# A nanobody against a DUF952 domain-containing protein

The target is a DUF952 domain-containing protein from a Bacillota bacterium.

Target sequence: MIYHITMPEIYEPMKEAGEYKIPTMEWEGFIHCLKRNQLLKVANGNYRDAKKIILLCIDETKVTSKVVEEDLYGMGETFVHVYGPINKEAVIRAVEWKPGKEGFTLPAGV

Starting nanobody, numbered sequentially rather than by an antibody scheme: QVQLVESGGGLVQAGGSLRLSCAASGSVSSRATRGWYRQAPGKQRELVAAISSRGKIYYADSVKGRFTLSRDNAKNTVYLQMNSLKPEDTAVYYCNVGLFGSYWGQGTQVTVSS

Predicted structure:
């Protein structure tokens, strides 16, 4: 299971499509995904001020685009990169994720 | 260890210019995606400009045409040239690596007087 954090305004238009073409994919060259143990750090570090974010739970074995776990930037930590769109069948759950007063905590079942 | 150092902030009159620098530690790839964010008091941190690992550049609509992002790979440094500055550009400016990880600098204050 790999995860992608996105905003509601990006996610909602793509619910009807057969795949997720995240706007940053064309700009970055990949869709940035997270391992479970990276979720809280990234949510609280990058999205602390958001009222609501969307957590996509993705079965990487069902992703048709190339999936690479790499330390692309020499940061000392690997991330999962999907080099192309994420087909809808690979998205197992889409979770509406809101922070509490002390920040984000993992959603139920994640 | 990843270290990011912002510099170049200060006080400037409206219509003036500043150049911000963000130097990354040598372990950070010169091809790494780099971004500039800003946060004014009481407001949310917003993405201002970024350069992807593929060399594509993004600017927020509020700064497009006034701000220019550039990269010096030899110095592992990105620059934000800020021209035609306005009081609403007043904020702490932060640089970031990867945009999606939690690697931030300490910030540099930019204050634009009217």
């Amino acid at each position: 299971m790999i995860y992608h954090i996105t905003m509601p305004e990006i996610y909602e238009p793509m619910k009807e499509a057969g795949e997720y073409k995240i706007p940053t994919m064309e700009w970055e060259g990949f869709i940035h995904c997270l391992k479970r143990n990276q979720l809280l750090k990234v949510a609280n570090g990058n999205y602390r001020d958001a009222k609501k974010i969307i957590l996509l739970c993705i079965d990487e074995t069902k992703v048709t685009s190339k999936v690479v776990e790499e330390d692309l930037y020499g940061m000392g930590e690997t991330f999962v990169h999907v080099y192309g769109p994420i087909n809808k069948e690979a998205v197992i759950r889409a979770v509406e994720w809101k922070p509490g007063k002390e920040g984000f905590t993992l959603p139920a079942g994640v | 260890q990843v270290q990011l150092v912002e510099s170049g902030g200060g006080l400037v009159q409206a219509g003036g210019s500043l150049r911000l620098s963000c130097a990354a530690s040598g372990s950070v790839s010169s091809r790494a995606t780099r971004g500039w964010y800003r946060q004014a008091p009481g407001k949310q941190r917003e993405l201002v400009a970024a350069i992807s690992s593929r060399g594509k550049i993004y600017y927020a609509d509020s700064v497009k045409g006034r701000f220019t992002l550039s990269r010096d790979n030899a110095k592992n440094t990105v620059y934000l040239q800020m021209n035609s500055l306005k009081p609403e550009d007043t904020a702490v400016y932060y640089c970031n690596v990867g945009l999606f990880g939690s690697y931030w600098g300490q910030g540099t204050q930019v204050t634009v007087s009217s």

All structures and outcomes here are model predictions, and none has been tested by experiment.

## CDR2 beside target W27 and E28

The first step uses the starting nanobody as its template. The predicted outcome of S52K is a loss of binding. In the template, S52 of CDR2 hydrogen-bonds to the backbone of target W27 and lies against W27 and E28. The lysine variant has no reliable placement on the target. A positive charge near E28 looks attractive, but the long side chain may not fit.

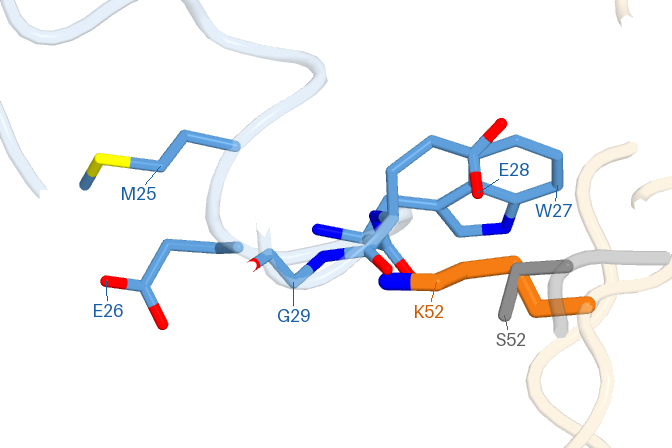
S52K, overlaid on the template's pose near target W27 and E28, with the old side chain gray, the new one orange and target residues blue. In every panel, a dashed line is a polar contact in that particular model; a bond that most other predictions lack is treated as absent in the text.

If S52H is introduced instead, binding is expected to weaken. Histidine can form hydrogen bonds, as serine does, yet the model again settles on no clear complex. Its rigid ring may be too bulky so close to the target backbone.

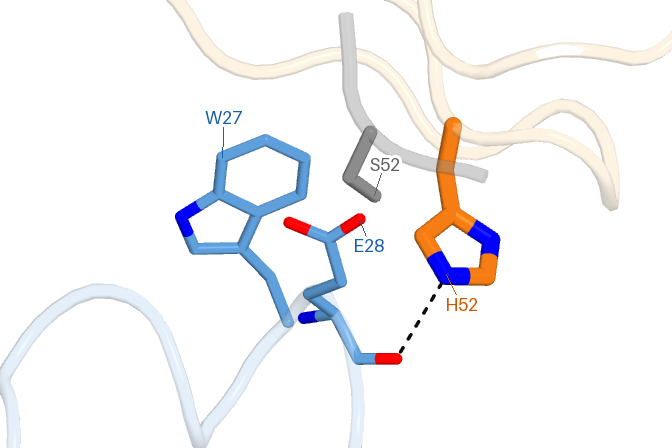
S52H beside target W27 and E28.

## The CDRs against the target's aromatic residues

Incorporating L99I is not predicted to alter affinity. L99, in CDR3, rests on target W27 and makes a backbone hydrogen bond to N46. Isoleucine keeps the packing and loses the bond, which suggests that the hydrophobic contact matters more.

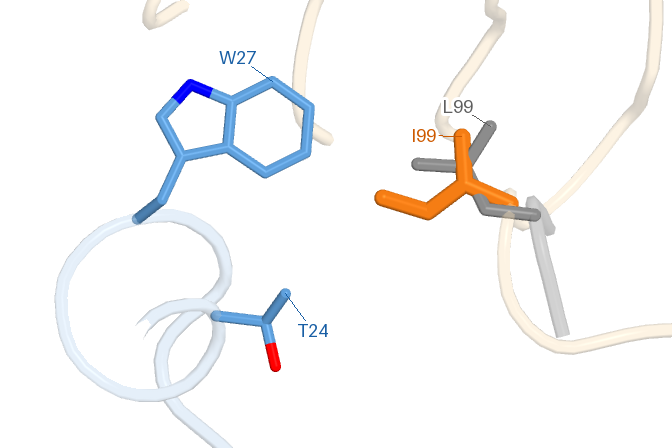
L99I with target T24 and W27.

The Y58W variant's modelled affinity is maintained. Both tyrosine and tryptophan at this CDR2 position lean on target W27, and the larger ring finds no additional partner.

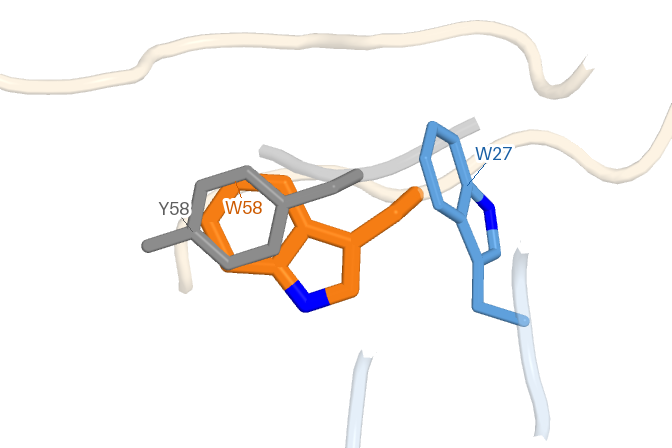
Y58W next to target W27.

The computed outcome of F100M is no real change in binding. F100, in CDR3, packs against target H32. Flexible methionine keeps that contact and also reaches F79, perhaps making up for the missing ring.

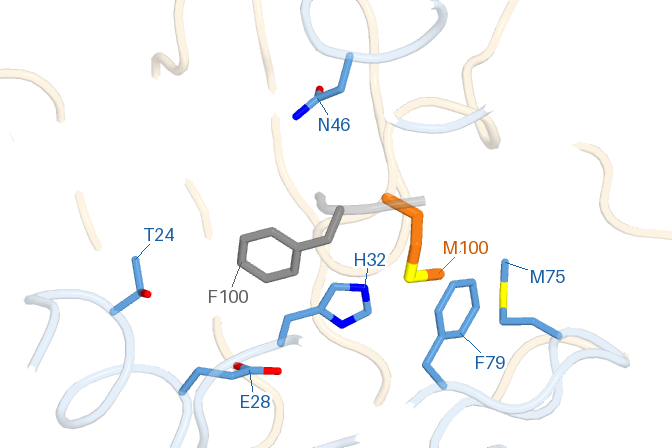
F100M among target residues including H32, N46 and F79.

If L99A is introduced, binding is predicted to weaken. The variant cannot be positioned with confidence, and a methyl group is probably too short to cover target W27 as leucine does. Together with L99I, this suggests that the position needs hydrophobic bulk more than one exact shape.

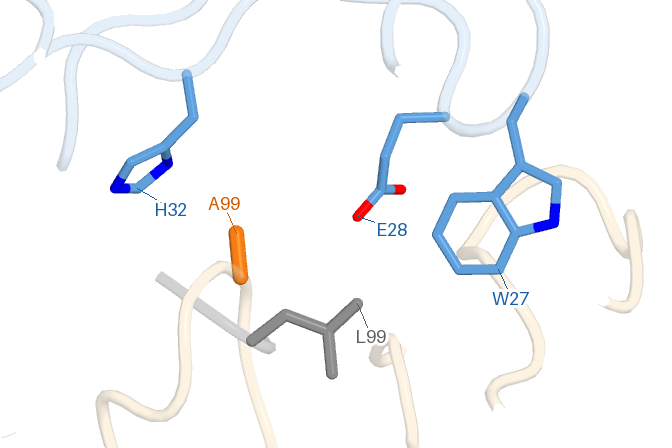
L99A, overlaid on the template's pose, with target W27, E28 and H32.

Incorporating A32M is expected to reduce affinity. A32, in CDR1, sits against target Y73, and with methionine no convincing binding mode emerges. Alanine may already fill the available space.

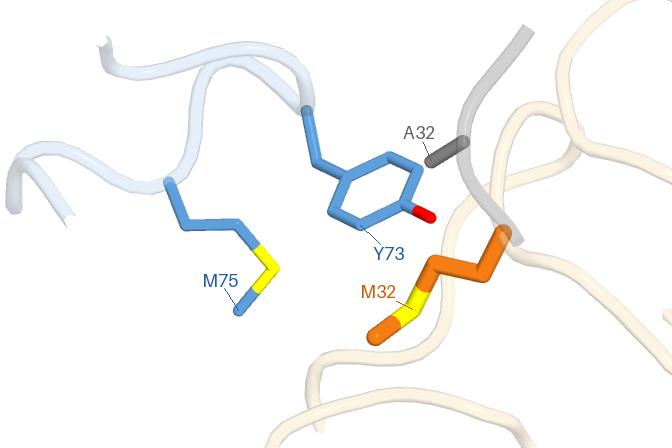
A32M near target Y73 and M75.

## CDR2 along the target's W27 helix

The I57L variant's predicted affinity is maintained. Either isomer only grazes target W27, so reshaping the side chain changes little. Elsewhere, binder V97 picks up a contact with target Y73, without evident benefit.

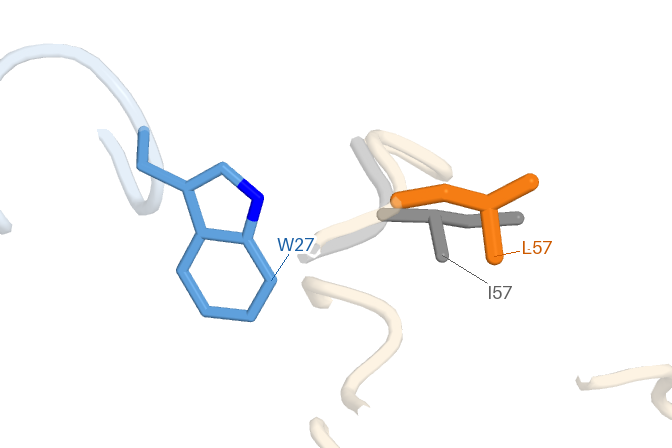
I57L and target W27.

The modelled outcome of K56I is essentially unchanged binding. Isoleucine, like lysine, packs on target W27 and hydrogen-bonds to it through the backbone, so the charge appears dispensable. Binder T33 stops packing on target Y73, and binder S102 on target K41, at no clear cost.

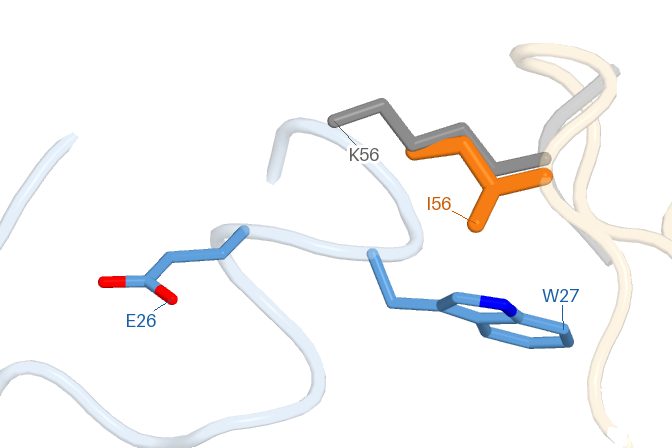
K56I beside target E26 and W27.

If S53T is introduced, binding is expected to stay about the same. Threonine keeps serine's contact with target Y73 and adds a backbone hydrogen bond to E28, while binder V97 again meets Y73. These additions bring no clear gain, and the starting nanobody remains the template.

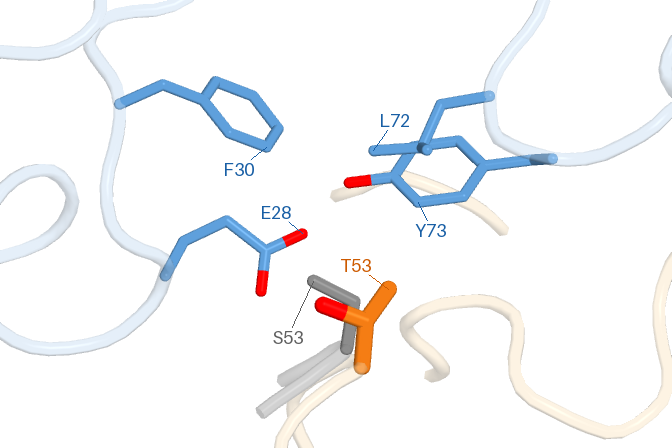
S53T with target E28, F30, L72 and Y73.

## CDR3 near target H32, N46 and F79

Incorporating G101N is predicted to boost affinity. Glycine offers only a backbone hydrogen bond to target N46. Asparagine packs against target F79, while the neighboring binder residue, S102, takes over the backbone bond to N46. Binder V97 also gains its contact with target Y73. The loop seems to acquire new packing without giving up its polar anchor, and this variant becomes the template.

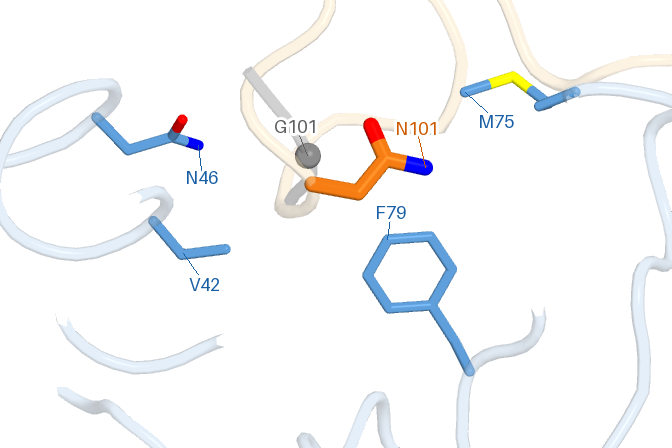
G101N among target V42, N46, M75 and F79.

The F100R variant's computed affinity decreases. In the new template, F100 packs against both T24 and H32 of the target. Arginine trades these contacts for a hydrogen bond to Y47 and a backbone bond to N46. Binder W104 also bonds to N46, but binder K56 loses its backbone bond to target W27, and V97 leaves target Y73. The new polar contacts apparently do not repay the lost packing.

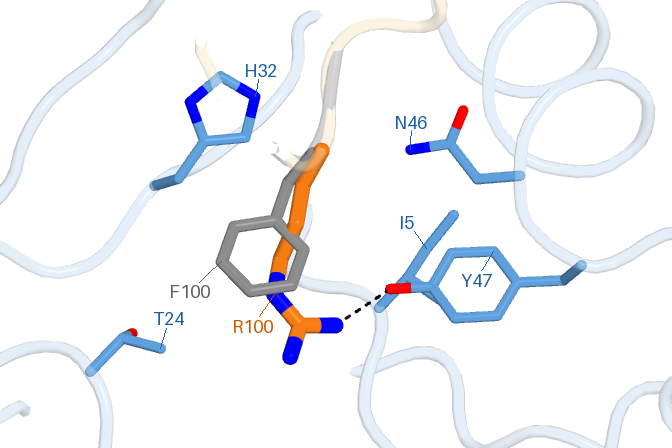
F100R with target residues including T24, H32, N46 and Y47.

The predicted outcome of F100I is a loss of binding. Isoleucine still touches target H32 and adds a backbone bond to N46, but it misses T24. Since methionine is tolerated, albeit on the earlier template, the site may need a nonpolar side chain with more reach than β-branched isoleucine has.

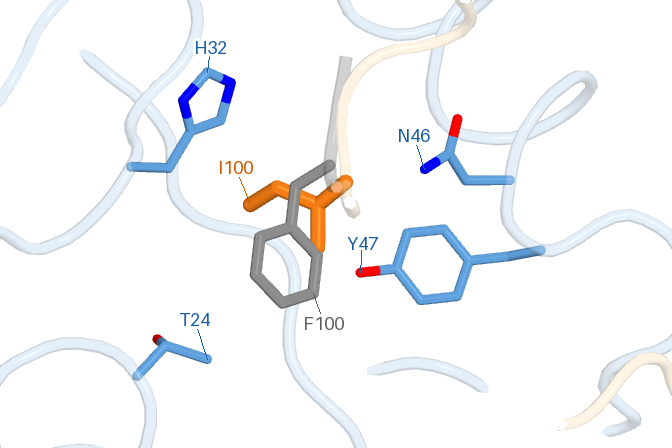
F100I with target T24, H32, N46 and Y47.

## CDR2 around target E28

If S52N is introduced, binding is predicted to improve. Asparagine preserves serine's hydrogen bond to the backbone of target W27 and its packing on that residue. The contact with E28 disappears, as does binder K56's backbone bond to W27, so the contacts do not explain the gain. Comparison with lysine and histidine suggests that a compact, neutral hydrogen-bond donor suits the position. S52N joins G101N in the template.

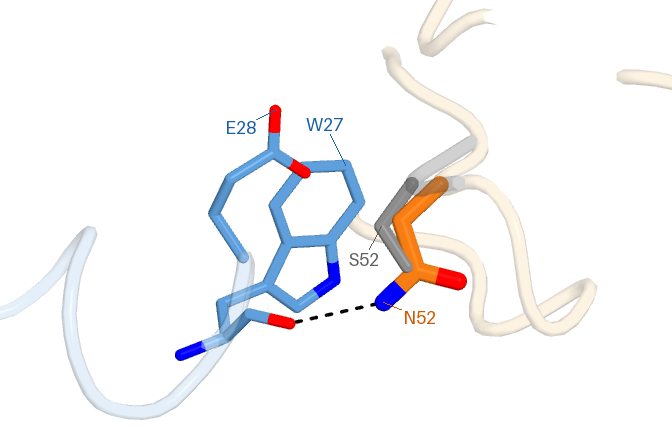
S52N against target W27 and E28.

Incorporating S53R is expected to boost affinity. In the current template, S53 makes no consistent contact with the target. Arginine hydrogen-bonds to the backbone of target E28 and lies along L72 and Y73, and binder V28 gains a contact with target M75. Its length probably lets it span two parts of the surface, including L72, on which threonine does not pack. The template now carries G101N, S52N and S53R.

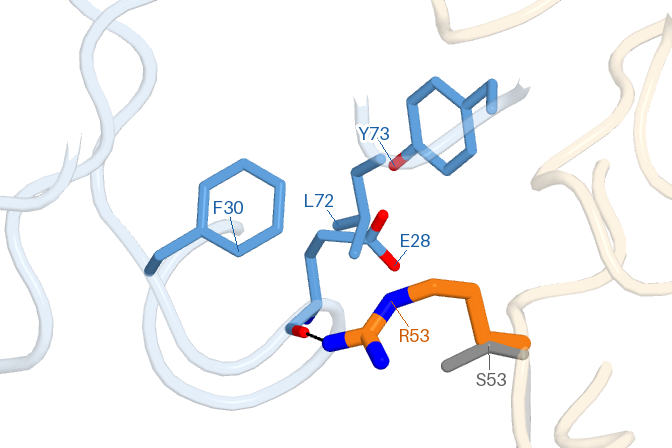
S53R among target E28, F30, L72 and Y73.

## The target loop from Y73 to M75

The V97W variant's predicted affinity decreases sharply. V97, at the base of CDR3, nestles against target Y73 and M75, whereas tryptophan merely brushes M75. Three hydrogen bonds vanish: binder T33 to target Y73, and the backbone bonds from binder L99 and F100 to target N46 and H32. Only a bond from binder W104 to N46 is gained. The large ring probably displaces the surrounding loops.

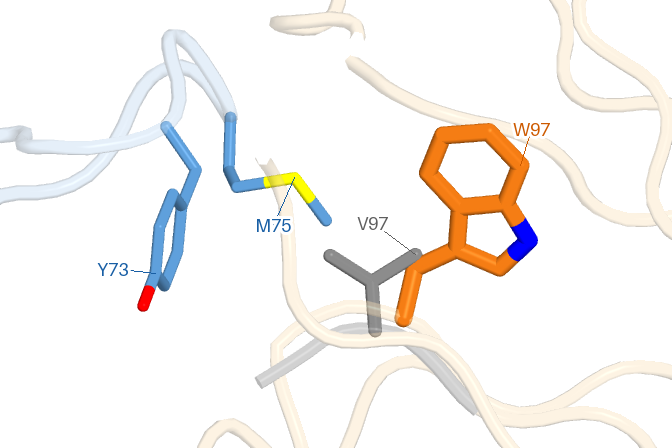
V97W beside target Y73 and M75.

The modelled outcome of S27G is no real change in binding. This CDR1 position has only marginal contact with target Y73 and G74, with or without a side chain, so the serine seems to contribute little.

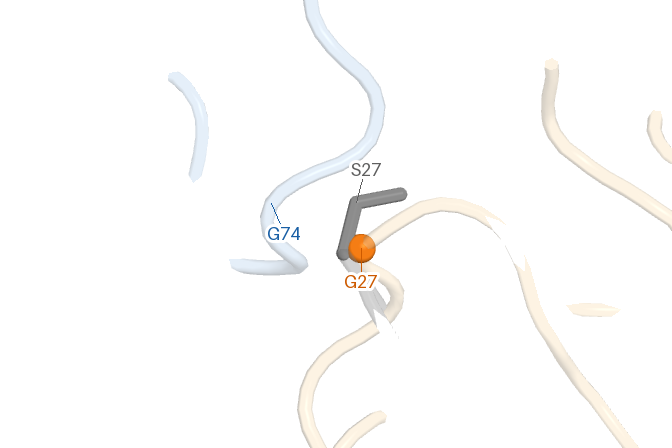
S27G near target G74.

If V97Y is introduced, binding is predicted to weaken greatly. Tyrosine retains both of valine's contacts, with target Y73 and M75, but its neighbors suffer. Binder V2 leaves M75, and binder T33 loses its packing on target W27 and its hydrogen bond to Y73. As with tryptophan, an aromatic ring appears too large here, even when its own contacts look satisfactory.

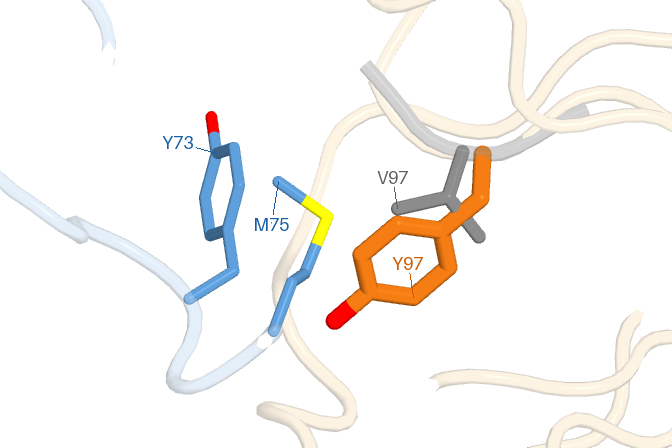
V97Y beside target Y73 and M75.

## The interface as a whole

The best design combines S52N, S53R and G101N. It is predicted to bind far better than the starting nanobody, and its interface is modelled with confidence.

Final sequence: QVQLVESGGGLVQAGGSLRLSCAASGSVSSRATRGWYRQAPGKQRELVAAINRRGKIYYADSVKGRFTLSRDNAKNTVYLQMNSLKPEDTAVYYCNVGLFNSYWGQGTQVTVSS

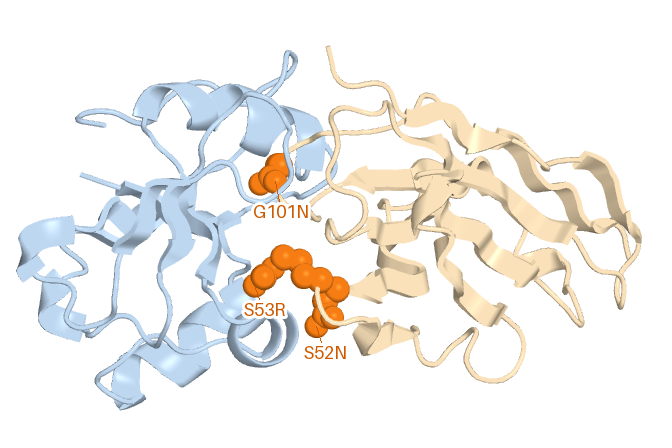
The final complex, with the target pale blue, the binder pale orange and the side chains that differ from the start as orange spheres.

The predictions favor a binder that surrounds target W27 and grips the loop bearing Y73 and M75. Binder T33, A50, N52, K56, Y58 and L99 all pack on W27, with T33 also hydrogen-bonding to target E28 and Y73. Position 99 needs a sizable hydrophobic side chain, leucine or isoleucine rather than alanine. Position 52 prefers a compact polar one, with asparagine the best tried and lysine and histidine disfavored. At 53, arginine's long reach links target E28 to L72 and Y73.

Against Y73 and M75, the predictions favor small side chains: alanine rather than methionine at binder position 32, and valine at 97, where tryptophan and tyrosine carry large penalties.

Further along CDR3, position 100 suits phenylalanine, or possibly methionine, against target H32, but not arginine or isoleucine. In the final model, binder N101 hydrogen-bonds to H32 and packs on F79, while S102, Y103 and W104 add hydrogen bonds to target K41, N46, E77 and G45. Binder positions 27, 56, 57 and 58 tolerate the mutations tried. Above all, the predictions argue against adding bulk where a small residue already fits, or trading nonpolar packing for extra hydrogen bonds.